# Mutating a nanobody against a HEPN domain protein

Target, a HEPN domain protein or one domain of it: MMAVKPDLEEFEESYRSARMYHHRAQQFLSGGQHFSVVFNVASVALENYLIALCYLHGVDPGNHNYTCLMDAVETVIEVPLELNQEIRSLDFIFGICSLENYYHGTPELSDSTRVLSMCDQIQKLIDPTKRG

Starting nanobody (VHH): DVQLVESGGGSVQAGGSLRLSCAASGRTSNIYVMAWFRQAPGKEREFVVAIPLISGRISYADSVKGRFTISVDNAKDTVYLQMNSLKPEDTAVYYCAAYVYDSRRKKSGKYWGLGTQVTVSS

A model of the two together, with the target as the first chain:
């Protein structure tokens, strides 16, 4: 599978990190940690899920802001439109797009739960046998 | 392709209010974020506010929080910026921006209006 061969080493590393941070964010949420902590950890999980998805399909993730990651992901798989647009919009809540980085404020609880939901959905795209 | 037309700019005294409008046309169903930026003379264009259209999670620049309010009329494809308690440092050309993703073409894009002048006198 050399022409479209996944980068399996990078995939396994990114996917392991994504699952670890995803689980940690869930533990922090249920354990009553401040939602900004939950949000930060969930965001790292989401980033690593998207990176893993890129490597699984042999695509370089490039820049790690959400719009760039989603551009890369969409070259190899179809992401449901609403999920796609919601993930891209995260760059504008917290200003992580490189040349347009703007600080926008502290996460709210709804931001944390929304990012965790995105993690669930992307994980299912990586491994469709997962239920959450 | 999305076209944006701003209106509602003008001159007011400090402490006054203005309401800007941004009418979007074209492939507006591909828009996922609407935003306002501003550019004062001799300065870089700066972020004012953004609204993701699905979540509705508004993000304001610190300099305008509590004074500016963004709203959306999806039926008219129009975004509004209510600007209250205006200060001389709010003087700028205000630009509407739309961020789009066309899933059929696998294309993202950013579109700008031509801008509307806001002048706040002390």
């Amino acid at each position: 599978m050399m022409a479209v061969k996944p980068d399996l080493e990078e995939f396994e590393e990114s996917y392991r990190s994504a699952r670890m941070y995803h689980h940690r964010a869930q533990q922090f949420l249920s354990g009553g940690q401040h939602f900004s902590v939950v949000f930060n950890v969930a965001s790292v999980a989401l980033e690593n899920y998207l990176i893993a998805l890129c490597y699984l399909h042999g695509v370089d993730p490039g820049n790690h802001n959400y719009t760039c990651l989603m551009d890369a992901v969409e070259t190899v798989i179809e992401v449901p439109l609403e999920l796609n647009q919601e993930i891209r919009s995260l760059d504008f809540i917290f200003g992580i797009c490189s040349l347009e980085n703007y600080y926008h404020g502290t996460p709210e609880l709804s931001d944390s739960t929304r990012v965790l939901s995105m993690c669930d959905q992307i994980q299912k795209l990586i491994d469709p046998t997962k239920r959450g | 392709d999305v076209q944006l037309v701003e209106s509602g700019g003008g001159s007011v005294q400090a402490g006054g209010s203005l309401r800007l409008s941004c009418a979007a046309s074209g492939r507006t169903s591909n828009i996922y974020v609407m935003a306002w930026f501003r550019q004062a003379p001799g300065k870089e264009r700066e972020f004012v506010v953004a609204i993701p259209l699905i979540s509705g999670r508004i993000s304001y620049a610190d300099s305008v929080k509590g004074r500016f309010t963004i709203s959306v009329d999806n039926a008219k494809d129009t975004v509004y910026l209510q600007m209250n308690s205006l200060k001389p440092e709010d003087t700028a050309v205000y630009y509407c921006a739309a961020y789009v993703y066309d899933s059929r073409r696998k294309k993202s894009g950013k579109y700008w209006g031509l801008g509307t002048q806001v002048t706040v006198s002390s």

The site combined a helical face of the target, including acidic E74 and D111, basic R88 and hydrophobic F92 and I93, with adjoining loops. The starting nanobody met it with all three CDRs and part of its framework. Residues are numbered sequentially, not by an antibody scheme.

All structures and binding effects here were computed, not measured. Each mutant was made from and compared with the reference, the best design up to that point.

## 1. S29D/P52F/I54V

The predicted effect of S29D/P52F/I54V was strongly negative. In CDR2, P52 had rested against target S89, and I54 against target E82, Q85 and E86; S29 in CDR1 had no stable partner. The mutant could not be placed reliably, leaving the cause open.

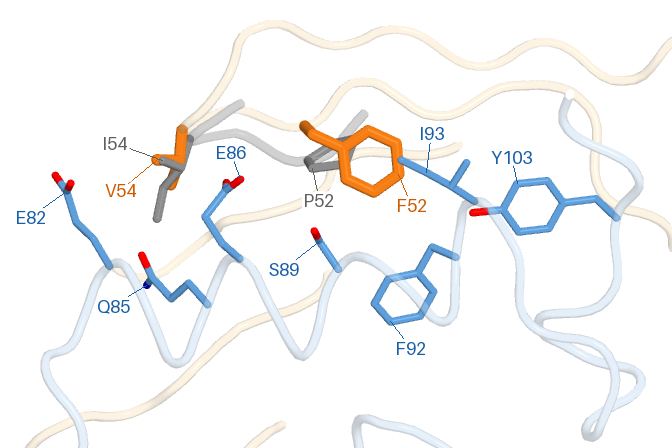
I54V and P52F near target E82, Q85, E86 and S89, with old side chains gray, new ones orange and target residues blue. Throughout, dashed lines are the polar contacts of just the one model drawn; only those that persist from model to model count as bonds in the text.

## 2. A50G/S108I

A50G/S108I was heavily disfavored by the calculation. It removed the CDR2 methyl group touching target F92 and put a branched hydrocarbon in CDR3 beside charged target D71 and R88. Either might have been costly, but no trustworthy complex emerged.

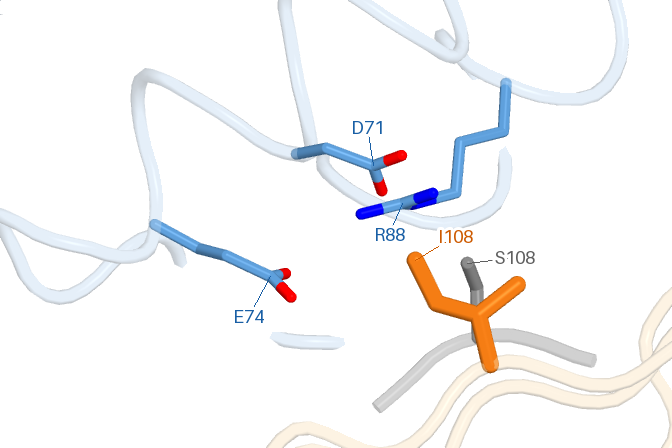
S108I beside target D71, E74 and R88.

## 3. Y99P

With Y99P, predicted affinity was essentially unchanged, and the reference stayed. Like the tyrosine, this CDR3 proline touched target F92, so an aromatic ring seemed unnecessary. The pose shifted, bringing framework A35 and F37 onto that phenylalanine while some CDR2 contacts lapsed.

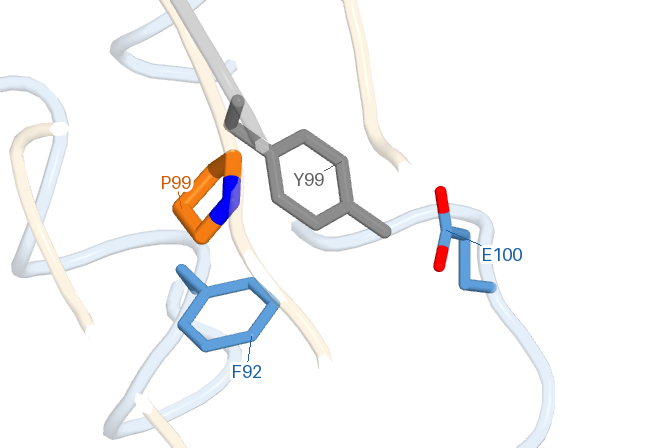
Y99P with target F92 and E100.

## 4. V33I/R57Q/Y101V

Predicted affinity fell sharply for V33I/R57Q/Y101V. The mutations enlarged a CDR1 residue against target S89 and F92, removed the CDR2 charge paired with target E108 and D111, and took away the CDR3 ring lying along target E74, N84 and R88. Without a dependable pose, their effects could not be separated.

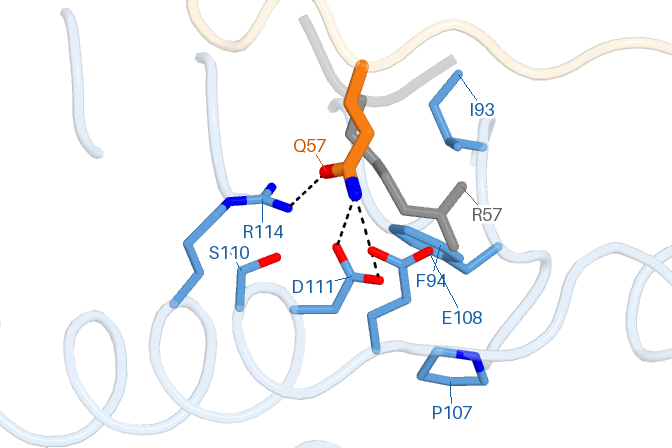
R57Q near target I93, E108 and D111.

## 5. S103R

S103R improved the modelled interface and became the reference. The CDR3 serine had only grazed target L81. Arginine lay along target E78 and L81, hydrogen-bonded to the backbone of target V79 and formed a salt bridge with target E74, whose previous partner, binder K106, switched to its backbone. A long, positive side chain apparently suited this acidic patch.

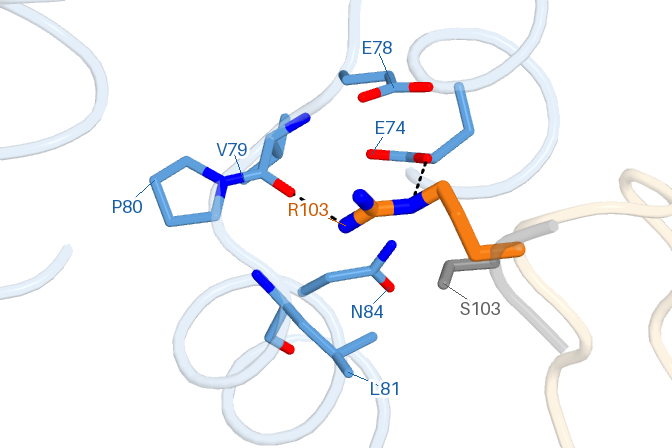
S103R among target E74, E78, V79 and L81.

## 6. R57S

The calculation disfavored R57S. Arginine had covered target I93 and formed a salt bridge with target D111, whereas serine offered only a hydrogen bond to the aspartate. Losing both reach and charge probably explained the decline.

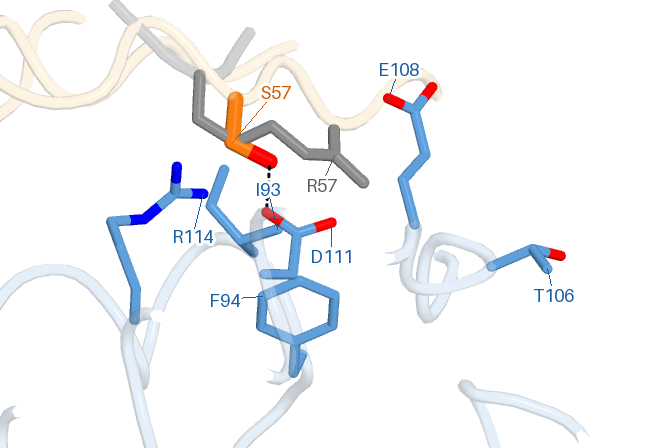
R57S near target I93 and D111.

## 7. P52A/Y101W

Predicted affinity increased with P52A/Y101W, and both mutations were carried forward. In CDR2, alanine still touched target I93 but no longer target S89. In CDR3, tryptophan kept the tyrosine's contacts with target E74, N84 and R88, without its hydrogen bond to the glutamate. The broader ring may have covered these long side chains better, but neither mutation was tested alone.

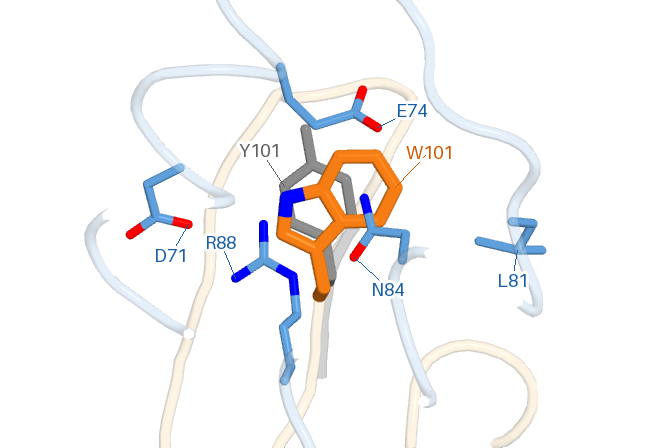
Y101W against target E74, N84 and R88.

## 8. Y32T/V33S/S55R

The modelled interface deteriorated badly with Y32T/V33S/S55R. In CDR1, T32 retained target Q85 but lost target R88, S89 and F92, and S33 also let go of that serine. In CDR2, R55 formed a salt bridge with target E86 but approached positively charged target R114. The pose shifted, and thinner packing and repulsion may both have contributed.

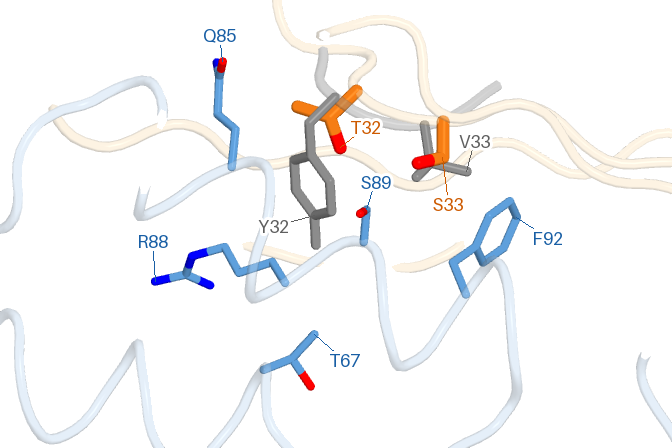
Y32T and V33S facing target Q85, R88, S89 and F92.

## 9. R57K

R57K had a neutral predicted effect and was not kept. Lysine preserved the arginine's contact with target I93, salt bridge to target D111 and hydrogen bond to the backbone of target T106. It also reached target F94 and paired with target E108, without evident benefit. Either long, positive side chain seemed to serve.

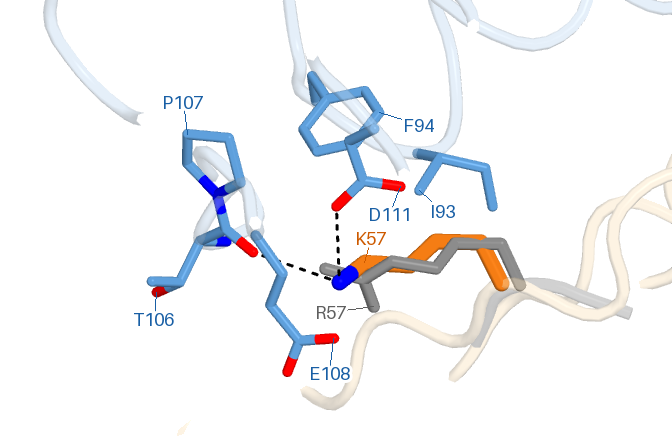
R57K among target I93, F94, T106, E108 and D111.

## 10. Y32F/A52L

The calculation neither favored nor disfavored Y32F/A52L, so the reference stood. F32 touched the same target residues as the tyrosine, suggesting that the hydroxyl was dispensable. L52 added target E86 and S89, but binder V33 lost target F92 and binder I54 lost the glutamate, perhaps offsetting the gain.

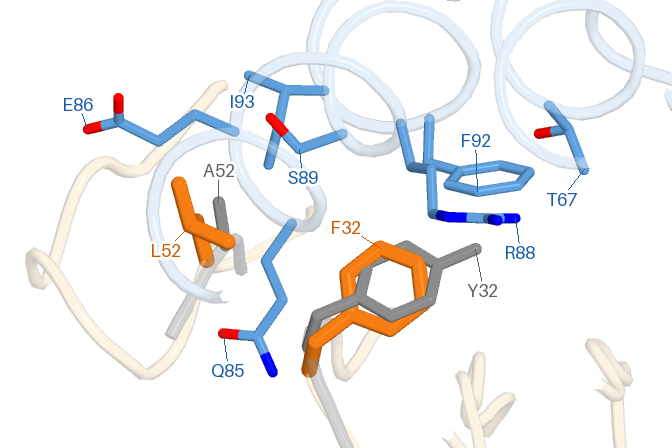
Y32F and A52L near target Q85, E86, R88, S89, F92 and I93.

## 11. R57K/Y99P/K107S

The predicted effect of R57K/Y99P/K107S was positive, making this mutant the reference. K57 again reached target F94 and E108, P99 touched target F92, and binder I54 regained target Q85. CDR3 position 107 had no lasting contact before or after. R57K and Y99P had each been neutral alone, the latter in the starting design, and the contacts did not reveal whether K107S or the combination was responsible.

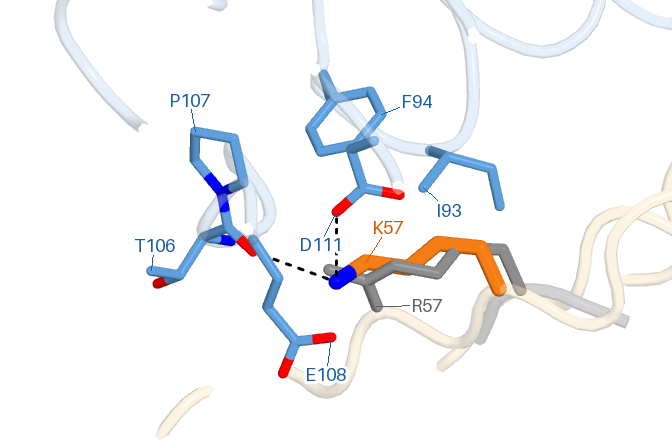
R57K beside target F94, T106, E108 and D111.

## 12. A52F/I54P/P99M

A52F/I54P/P99M decreased predicted affinity. F52 left target I93 for target E82, Q85, E86 and S89, while P54 held only the first of these. M99 kept target F92 and added target R88. The pose moved, and binder Y32 lost target R88, S89 and F92. The bulky F52 may have displaced the binder, although its effect was not isolated.

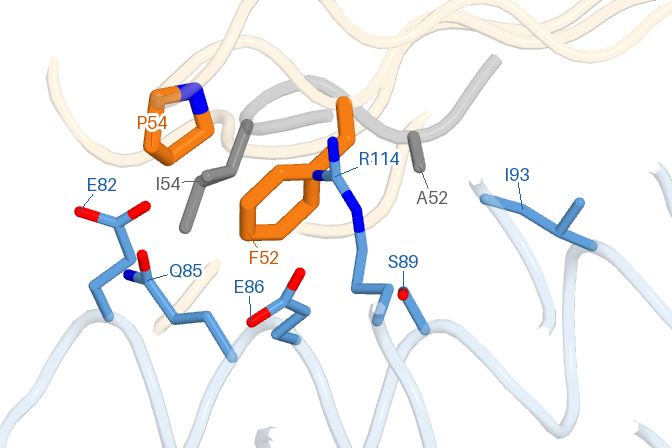
A52F and I54P along target E82, Q85, E86 and S89.

## 13. I31H/Y32S/R103Y

For I31H/Y32S/R103Y, the predicted effect was severely negative. I31 in CDR1 had merely brushed target Q85, but the other mutations removed the ring spanning target Q85, R88, S89 and F92 and the charge paired with target E74. Those losses were plausible causes, though no reliable pose was available to check.

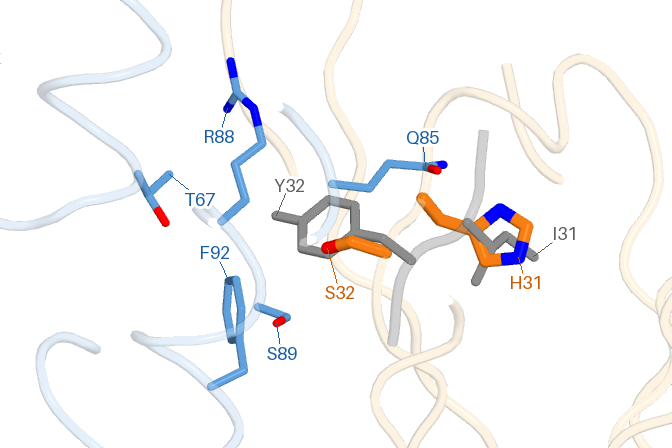
Y32S and I31H near target Q85, R88, S89 and F92.

## 14. K57R/W101Y/R103S

The modelled interface deteriorated when K57R/W101Y/R103S restored three starting residues. R57 kept its salt bridge to target D111 but lacked the one to target E108, and Y101 recovered its hydrogen bond to target E74. S103 held none of the arginine's contacts. Given mutant 5, that loss probably contributed.

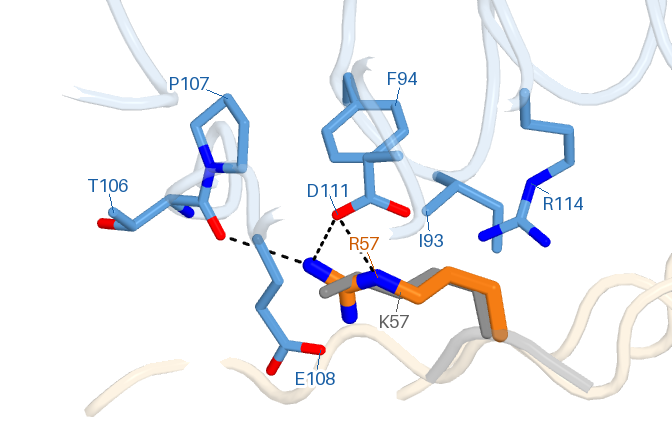
K57R near target F94, T106, E108 and D111.

## 15. W101E

W101E caused a large drop in predicted affinity. Glutamate gained a salt bridge with target R88, but gave up the ring's packing against target E74 and N84 and put negative charge beside that acidic residue. Binder R103, K106 and S108 also lost hydrogen bonds. The new ion pair apparently could not repay the repulsion and lost surface.

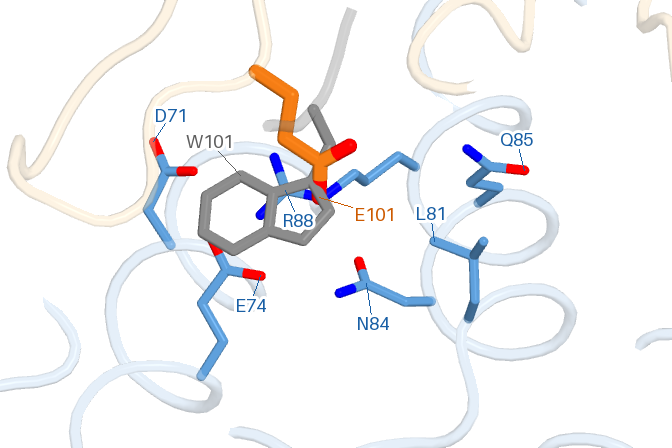
W101E among target E74, N84 and R88.

## 16. S108K

The calculation strongly disfavored S108K. The serine had hydrogen-bonded to both target D71 and R88, whereas lysine formed only a salt bridge with the aspartate. Binder W101 gained contacts, but binder R103 and K106 lost their bonds to target E74. The longer side chain probably disturbed the surrounding CDR3 network.

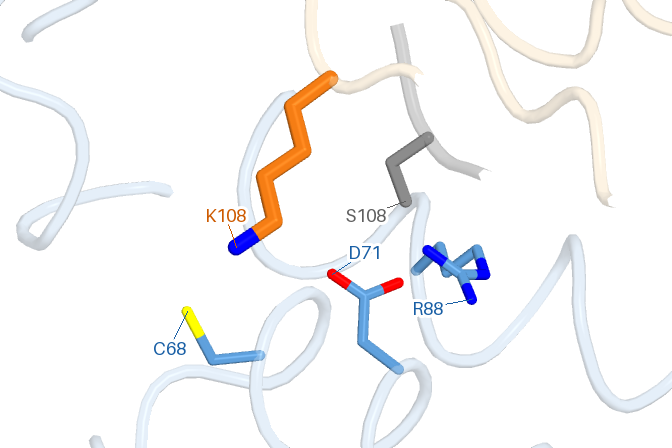
S108K beside target D71 and R88.

## 17. S59Y

Predicted affinity held level with S59Y, which was not adopted. The CDR2 serine had hydrogen-bonded to the backbone of target I93 and G105. Tyrosine instead bonded to target D111 and spread from target I93 onto target F94 and Y103. Binder Y32, A52 and I54 lost contacts while the framework gained some, so the changes may have cancelled.

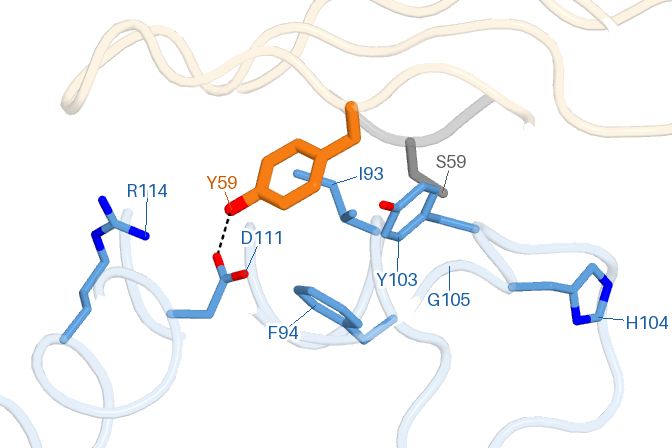
S59Y among target I93, F94, Y103, G105 and D111.

## The resulting design

The best design was mutant 11, carrying P52A/R57K/Y99P/Y101W/S103R/K107S. Its interface was modelled with confidence, and its predicted affinity was far above that of the starting nanobody.

Final sequence: DVQLVESGGGSVQAGGSLRLSCAASGRTSNIYVMAWFRQAPGKEREFVVAIALISGKISYADSVKGRFTISVDNAKDTVYLQMNSLKPEDTAVYYCAAPVWDRRRKSSGKYWGLGTQVTVSS

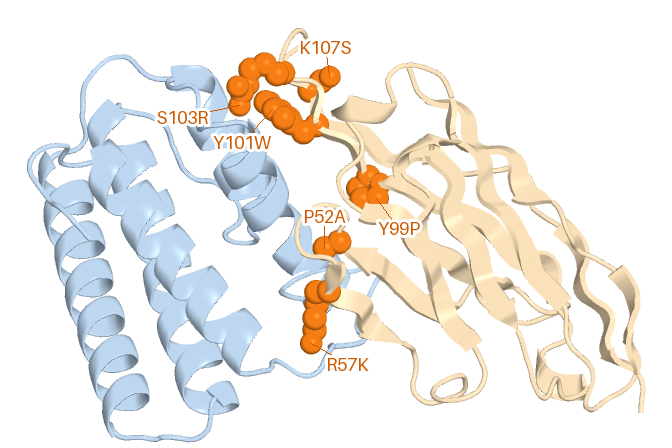
The whole final complex, with the target pale blue, the binder pale orange and side chains that differ from the start as orange spheres.

## What the target wanted from a binder

The predictions favored long, positive side chains at the two acidic patches: arginine at binder position 103 for target E74, and lysine or arginine at binder position 57 for target D111. Between these, they favored an aromatic ring at binder position 101 across target E74, N84 and R88, and a small, polar serine at binder position 108 linking target D71 and R88.

Around target F92 and I93, the preferred designs kept nonpolar contacts from binder positions 32, 33, 52 and 99, with an aromatic residue at 32, while binder I54 covered target E82, Q85 and E86. Position 99 accepted tyrosine or proline, and position 59 serine or tyrosine.

The clearest things to avoid were glutamate at binder position 101, lysine at 108 and serine at 57. Shrinking binder Y32 or placing phenylalanine at 52 also accompanied poorer predictions, though only in combined mutants. A new salt bridge was not enough for the calculation when it came at the expense of the packing and hydrogen bonds around it.